The binding site on this iron-sulfur cluster assembly protein, from a Candidatus Bathyarchaeota archaeon, is largely nonpolar: prolines, aromatic rings and aliphatic side chains spread over loops and helices, with a few polar groups among them. A binder has to cover that surface without stranding those groups away from both water and hydrogen-bond partners. The structures and effects described here are plausible but untested predictions from a structural model.

Target sequence: MPVDESKLSEEERIVYNALKDIRDPELGFSIVEAGFIDEVKVEDGRARIIYHLSAPFCPPIFALQIGLDIKHKLHSLPFIRESEVILVDHWQSEEINKAIRDYKP

Starting nanobody (VHH): QVQLQESGGGLVQAGGSLRLSCAASGSVSSDFVYGWYRQAPGKLRELVAAIFSERETYYADSVKGRFTISRDNAKNTVYLQMNSLKAEDTAVYYCNAHSGDIFILDYYWGQGTQVTVSS

Here is the predicted structure of the unmutated complex.
Amino acid sequence: MPVDESKLSEEERIVYNALKDIRDPELGFSIVEAGFIDEVKVEDGRARIIYHLSAPFCPPIFALQIGLDIKHKLHSLPFIRESEVILVDHWQSEEINKAIRDYKP
Amino acid sequence: QVQLQESGGGLVQAGGSLRLSCAASGSVSSDFVYGWYRQAPGKLRELVAAIFSERETYYADSVKGRFTISRDNAKNTVYLQMNSLKAEDTAVYYCNAHSGDIFILDYYWGQGTQVTVSS
Repeated sequence: MPVDESKLSEEERIVYNALKDIRDPELGFSIVEAGFIDEVKVEDGRARIIYHLSAPFCPPIFALQIGLDIKHKLHSLPFIRESEVILVDHWQSEEINKAIRDYKP
Repeated sequence: QVQLQESGGGLVQAGGSLRLSCAASGSVSSDFVYGWYRQAPGKLRELVAAIFSERETYYADSVKGRFTISRDNAKNTVYLQMNSLKAEDTAVYYCNAHSGDIFILDYYWGQGTQVTVSS
């Protein structure tokens, strides 16, 4: 489900726009323009991003790289203190999400 | 370390059928996920079908019910049976293989085979 930009708060809009710079490491398209971002929430300096890929069997190393790129981008913003980046609809999402949680940007 | 060779492409009339093969050689793993991707002129490459096992497959919505992916582990070969072909299926079809390892890039492409569907 694509994010409805009209319902984003000001901080959520800043985050969403920042995510537009993140490219699929395999094919080079913007993950935002491809519709991979399912949720952008920001509250009290805590960001939550939910994302998916084009298919559940996409190479897991690229799925992980995207999640790490999102986390890194979030922590480049001055109002973000904590982040939760969650991959959905991938056959190895549990292991990938554990790696994302453990990554310190 | 792993080579993928596609075959079976060609010219076919709309409504027809074609079967693509992808032979894998080298340091092939039984745990590889194989996929068929396609790229039409002026478009981004897209995943068409993928297979981890005979019961764990994926199909893009545009090909469901028309295409079937299968594999023969003894021959390290993956097939794409394409039925009820449409002009929109015209593309270069690429075989891909990757391991399920999240930390190691183990990711291979074939050179592609042209499929052209005429009306």

Numbering is sequential along each chain, with no antibody scheme. At the start, binder Val33 in CDR1 and Ala50, Phe52, Glu56 and Tyr58 in CDR2 gather around target Phe57. CDR3 covers target Pro59 to Phe62 and reaches across to Gln92 and the nearby helix. Each variant is built on the template, meaning the best design so far.

## Variant 1: positions 52 and 100

Together, F52N in CDR2 and G100P in CDR3 rank better than the starting design, and both enter the template. Binder Phe52 lay against target Phe57 and Trp91, whereas the smaller Asn52 keeps Trp91. Binder Pro100 retains glycine's backbone hydrogen bond to target Gln92. Elsewhere, binder Ile102 gains target Leu64, while binder His98 loses its hydrogen bond to the target Phe57 backbone. Proline may stiffen CDR3 in a useful shape, but neither replacement is tested alone.

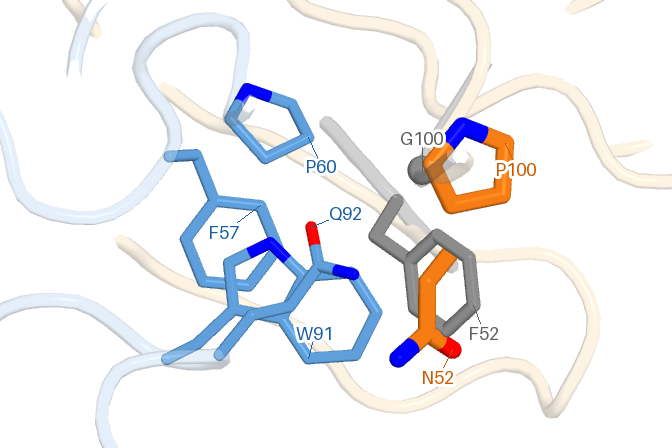
G100P and F52N near target Phe57, Pro60, Trp91 and Gln92, with old side chains gray, new ones orange and target residues blue. Dashes in these pictures mark polar contacts in a single prediction; the text goes by what most predictions agree on, which may be fewer bonds.

## Variant 2: positions 58 and 105

Y58W with L105I leaves the ranking about where it was, so the template stands. In CDR2, Trp58 adds target Ala55 to the Pro56 and Phe57 contacts that tyrosine made. In CDR3, Ile105 holds target Ile61 but gives up Phe62, which leucine reached. The gain and loss may cancel, or both may matter little.

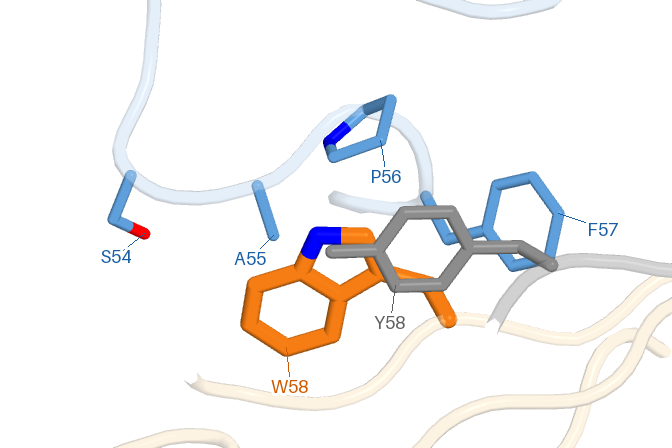
Y58W beside target Ser54, Ala55, Pro56 and Phe57.

## Variant 3: position 58

Y58F alone is predicted to bind about as well as the template and is not kept. Binder Phe58 still rests against target Pro56 and Phe57, and also meets Ala55. The ring appears to do the useful work here, with the hydroxyl dispensable.

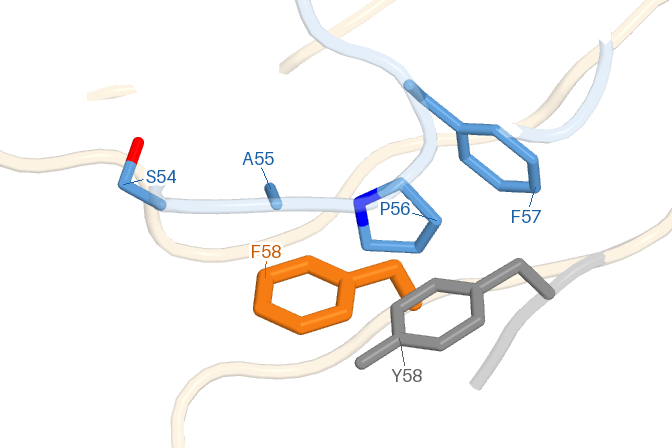
Y58F against the target loop from Ser54 to Phe57.

## Variant 4: positions 33 and 105

Combining V33I with L105I is predicted to destabilize the complex. Binder Ile33 reaches target Phe57 as well as valine's partner Trp91, and binder His98 regains its hydrogen bond, but Ile105 again lets go of target Phe62. Since L105I was tolerated in variant 2, crowding by the larger residue at 33 is a possible cause, though this pair cannot establish it.

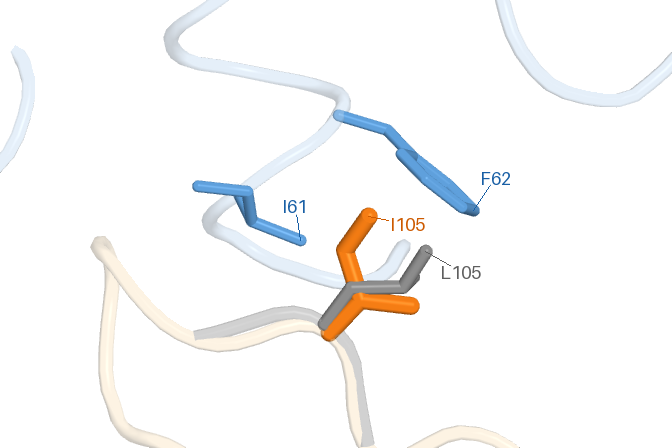
L105I next to target Ile61 and Phe62.

## Variant 5: positions 58 and 101

Y58F and D101N make no appreciable difference to the ranking, and neither is retained. Binder Phe58 again adds target Ala55. Position 101 in CDR3 only grazes target Pro60, as either aspartate or asparagine, so its negative charge seems unimportant.

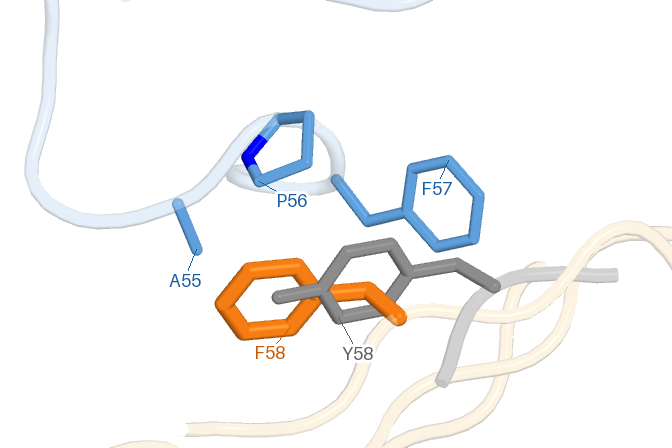
Y58F with target Ala55, Pro56 and Phe57.

## Variant 6: position 103

F103Y is predicted to stabilize the complex and joins the template. This CDR3 ring lies against target Leu64 both before and after, so the contacts do not explain the gain. One possibility is that a hydroxyl suits a partly exposed ring edge while preserving the nonpolar contact.

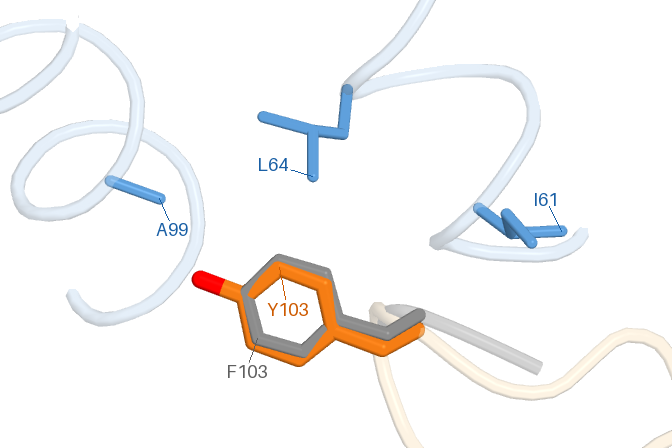
F103Y near target Ile61, Leu64 and Ala99.

## Variant 7: position 105

With L105N, the nanobody is predicted to bind worse. Binder Leu105 covered target Ile61 and Phe62, which the polar asparagine hardly reaches, and binder Pro100 also loses its contact with target Trp91. An amide is costly to remove from water, and these hydrocarbon side chains offer no hydrogen bond in return, which probably accounts for the loss.

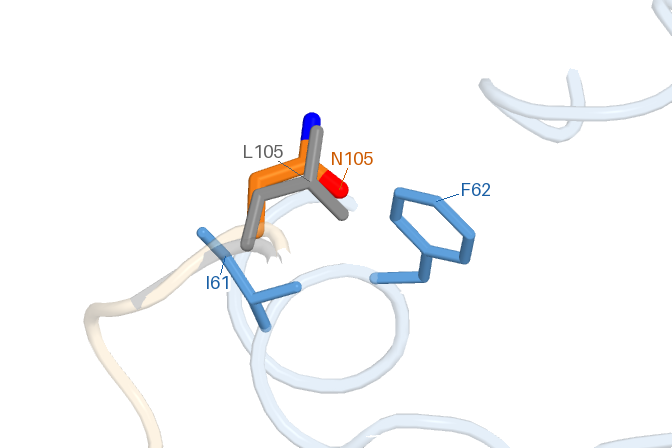
L105N opposite target Ile61 and Phe62.

## Variant 8: positions 58 and 105

The pair Y58R and L105F ranks far worse. Binder Arg58 keeps target Phe57 but trades Pro56 for Trp91, and binder Pro100 loses that tryptophan. Phe105 still meets target Ile61 and Phe62. Putting a flexible, charged chain where a ring lay against proline could be costly, as could the extra bulk at 105, and the two effects cannot be separated.

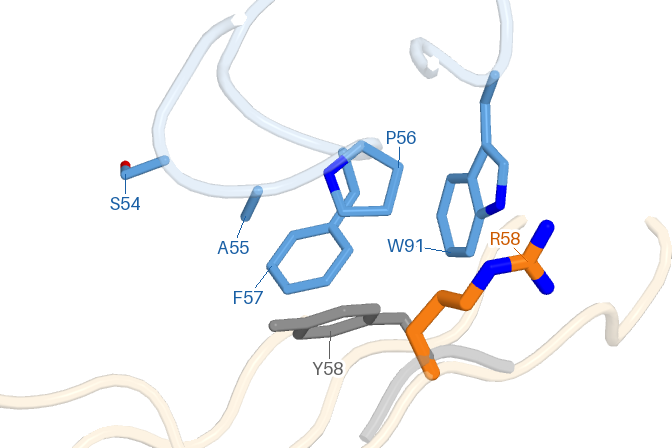
Y58R among target Ser54 to Phe57 and Trp91.

## Variant 9: positions 52, 104 and 105

N52W, I104V and L105V are together predicted to destabilize the complex greatly. In the current template, binder Asn52 contacts target Phe57 and Trp91, while Trp52 keeps only Phe57. The short Val105 misses target Phe62, and binder position 104 stays at the fringe of target Ile61. Weaker coverage of the target's aromatic rings is a likely cause.

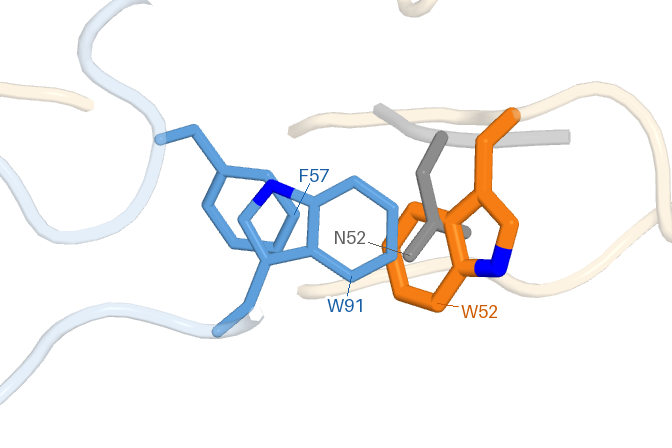
N52W beside target Phe57 and Trp91.

## Variant 10: positions 51, 100 and 101

The variant carrying I51G, P100Y and D101Q ranks worse. Binder Tyr100 keeps the backbone hydrogen bond to target Gln92, but leans on that residue instead of proline's partner Trp91. Binder positions 51 and 101 remain marginal to the interface, and Ile102 loses target Leu64. Adding a glycine and removing a proline may loosen both CDR2 and CDR3.

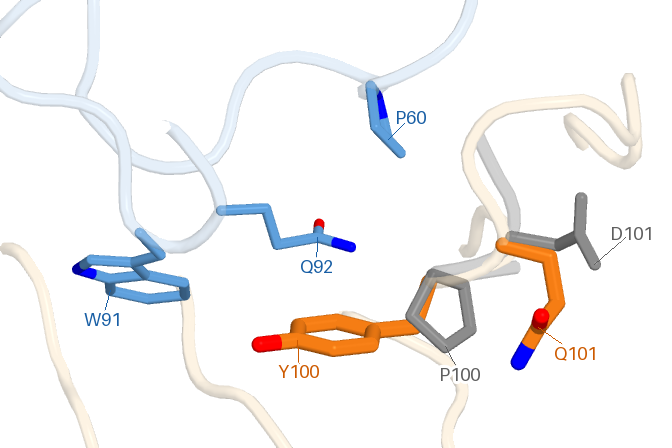
P100Y and D101Q near target Pro60, Trp91 and Gln92.

## Variant 11: positions 58, 101 and 103

Y58I, D101M and Y103I give a design predicted to bind far worse. The model cannot place it reliably on the target, so there are no new contacts to interpret. The replacements remove the binder rings that lay against target Pro56, Phe57 and Leu64, and branched isoleucines may be poor substitutes for those flat surfaces.

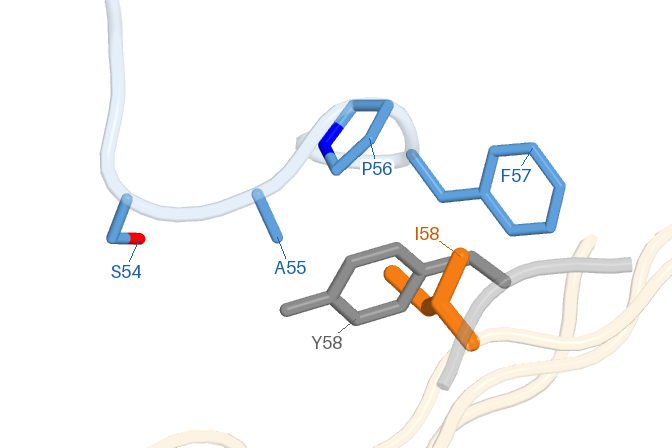
Y58I with the target segment Ser54 to Phe57.

## Variant 12: positions 98 and 102

Introducing H98D and I102F into CDR3 makes the design rank far worse. Binder Asp98 still contacts target Pro59, as histidine did, but brings a negative charge to a nonpolar ring. Phe102 keeps target Pro60 and Glu95 and exchanges Leu64 for Gln92 and Ile96. Either partial burial of the charge or a poor fit of the larger residue could outweigh the new contacts.

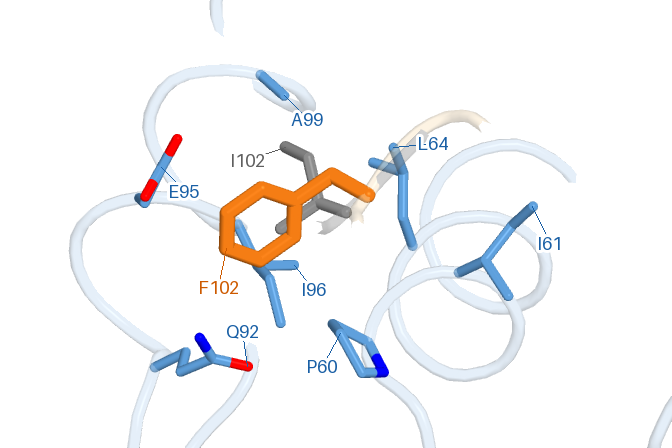
I102F amid target Pro60, Leu64, Gln92, Glu95 and Ile96.

## Variant 13: positions 56 and 102

E56W plus I102Y is predicted to destabilize the complex severely. Binder position 56 makes only glancing contact with either side chain. Tyr102 keeps target Pro60 and Leu64 but shifts from Glu95 to Ala99, and binder Tyr103 loses its hold on target Leu64. With variant 12, this suggests that a ring is too bulky at 102, although both variants carry a second replacement.

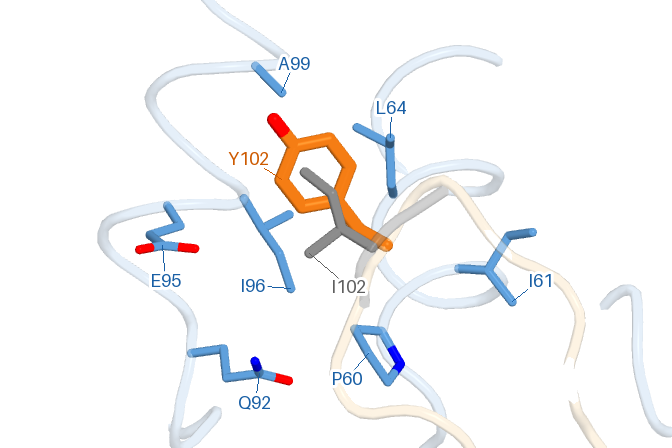
I102Y amid target Pro60, Leu64, Glu95 and Ala99.

## Variant 14: positions 33 and 58

V33T and Y58W rank level with the template, which stays unchanged. Binder Thr33 draws back from target Phe57 and Trp91, both of which valine contacts in this template. Trp58 again extends to target Ala55, and binder His98 recovers its hydrogen bond to the target backbone. These gains may offset the looser fit at 33.

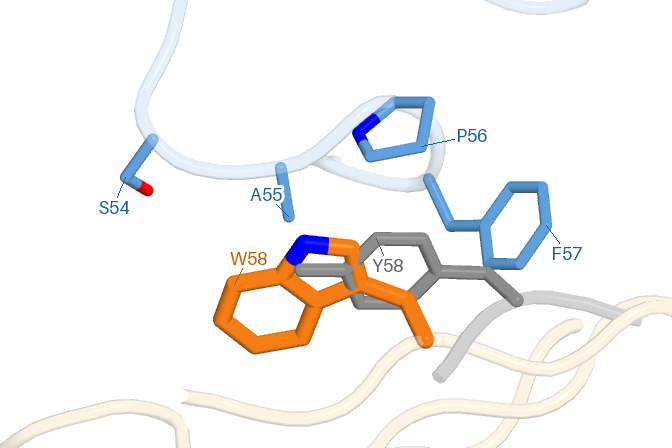
Y58W alongside target Ser54, Ala55, Pro56 and Phe57.

## Variant 15: positions 104 and 107

After I104V and Y107F, predicted binding is essentially the same, and neither is carried forward. Binder position 104 remains peripheral. At the end of CDR3, Phe107 keeps target Phe62 but loses tyrosine's contacts with Pro59 and Glu26, including the hydrogen bond to the latter. That bond may be worth little because water can take its place.

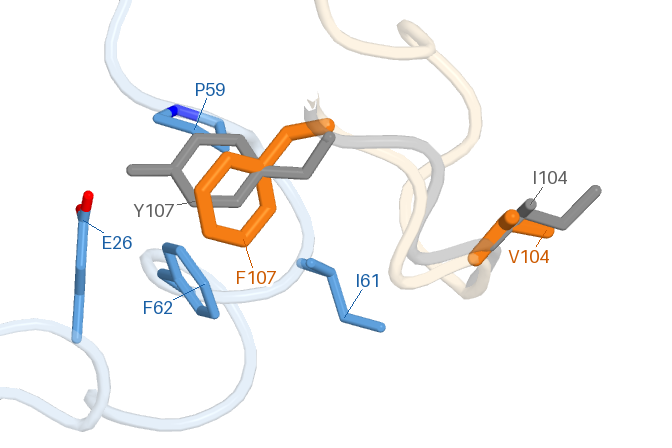
Y107F and I104V near target Glu26, Pro59, Ile61 and Phe62.

## Variant 16: position 101

On its own, D101G ranks worse. Binder Asp101 only brushed target Pro60, and glycine is similarly marginal to Pro60 and Ile61, so direct contacts offer no explanation. Given that asparagine was tolerated in variant 5, added loop flexibility is a likelier cause than the lost charge.

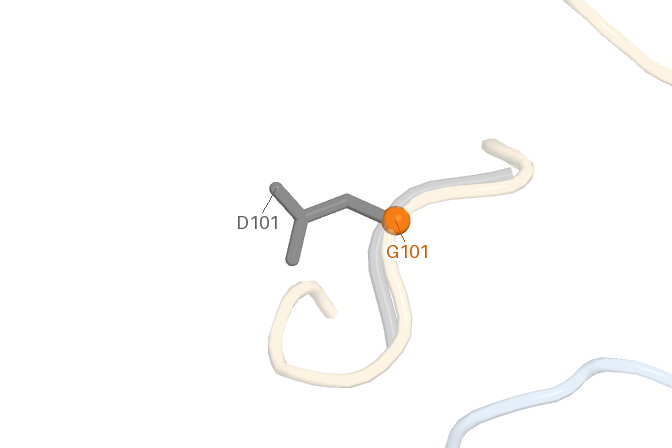
D101G in the binder, with no target residue near enough to be drawn.

## Variant 17: positions 50, 100 and 105

With A50R, P100L and L105V, the design is predicted to bind far worse. No dependable arrangement of the complex emerges. In the template, binder Ala50 meets target Phe57, Pro100 meets target Trp91 and Gln92, and Leu105 spans target Ile61 and Phe62. A large charged group, a freer backbone and a shorter side chain could each disturb these patches.

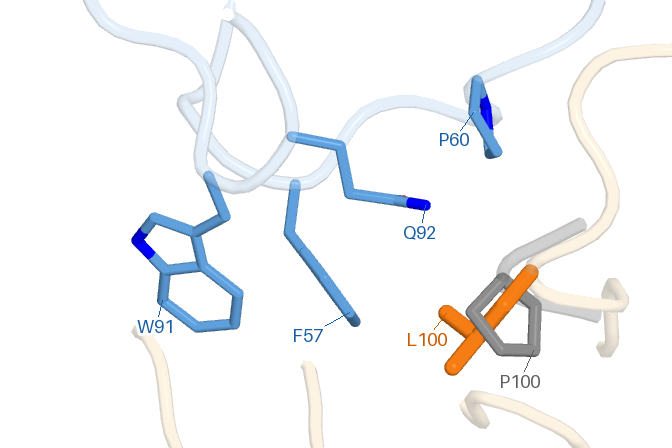
P100L with target Phe57, Pro60, Trp91 and Gln92.

## Variant 18: position 50

A50M by itself ranks on a par with the template and is not adopted. Binder Met50 keeps alanine's contact with target Phe57 and extends to Cys58. Binder framework residue Tyr37 now hydrogen-bonds to target Glu26 and touches Leu27. However, binder Leu47, Pro100 and Ile102 lose target Ala55, Trp91 and Leu64 respectively, so the interface seems to shift without net benefit.

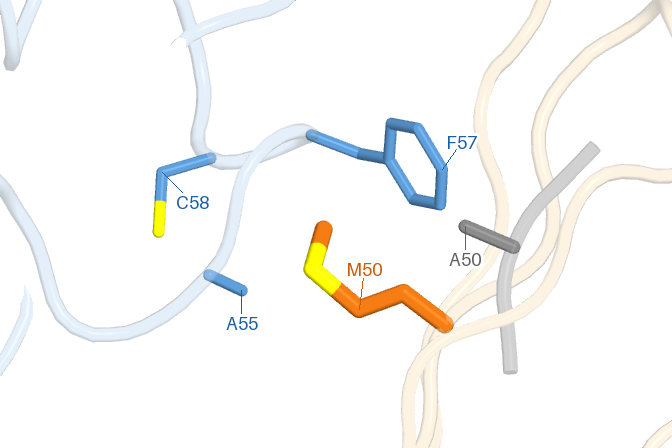
A50M beside target Ala55, Phe57 and Cys58.

## Variant 19: positions 50, 54 and 99

The combination of A50M, E54D and S99L is predicted to bind better and becomes the template. Binder Met50 again reaches target Phe57 and Cys58, and binder Tyr37 bonds to target Glu26. Neither Asp54 in CDR2 nor Leu99 in CDR3 has a lasting target contact, and the residues they replace had little or none. Because A50M alone was neutral, the gain appears to need at least one of these two, perhaps through loop shape; the contacts leave the mechanism open.

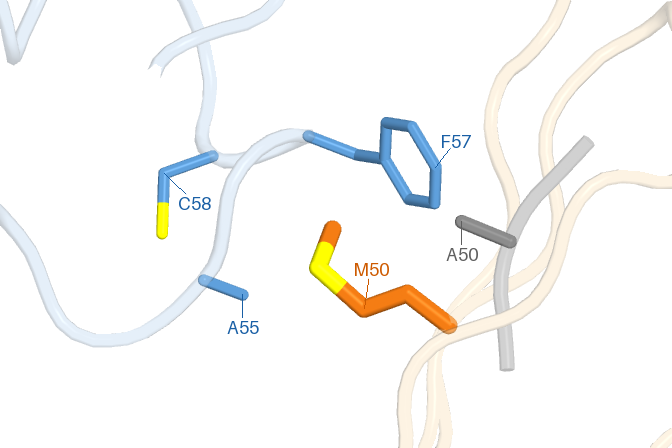
A50M near target Ala55, Phe57 and Cys58.

## The resulting design

Variant 19 is the best overall, ranking far better than the start, and its interface is predicted with confidence. It carries A50M, F52N, E54D, S99L, G100P and F103Y.

Final sequence: QVQLQESGGGLVQAGGSLRLSCAASGSVSSDFVYGWYRQAPGKLRELVAMINSDRETYYADSVKGRFTISRDNAKNTVYLQMNSLKAEDTAVYYCNAHLPDIYILDYYWGQGTQVTVSS

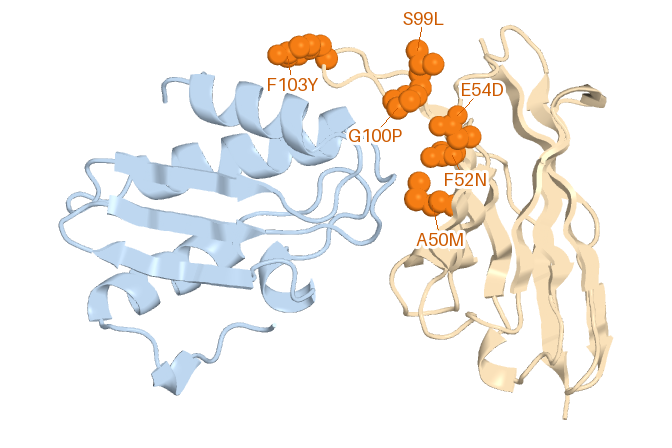
The whole final complex, with the target pale blue, the binder pale orange and side chains that differ from the start as orange spheres.

## What the predictions favor

The predictions favor closely fitted, mostly nonpolar cover of two neighboring patches. Around target Phe57 and Trp91, binder Val33, Met50, Asn52 and Tyr58 carry the interface. Position 58 does best as an aromatic, with tyrosine, phenylalanine and tryptophan about equal, and position 50 accepts alanine or methionine. The compact Asn52 is favored in company with binder Pro100, whose backbone bonds to target Gln92.

Over target Pro59 to Leu64, the favored CDR3 has histidine at 98, isoleucine at 102, tyrosine at 103 and leucine at 105, spanning target Ile61 and Phe62. An aromatic at binder position 107 completes the patch, and its hydrogen bond to target Glu26 appears optional. Binder residues off the interface, such as 54 and 99, may also matter.

The clearest things to avoid in the binder are a polar residue such as asparagine at 105 and glycine at 101. Variants with several replacements also argue, less directly, against rings at 102, tryptophan at 52, nonaromatic residues at 58, valine at 105, and new charges at 50 or 98. On this target, the predictions reward a good fit more consistently than added bulk or extra contacts.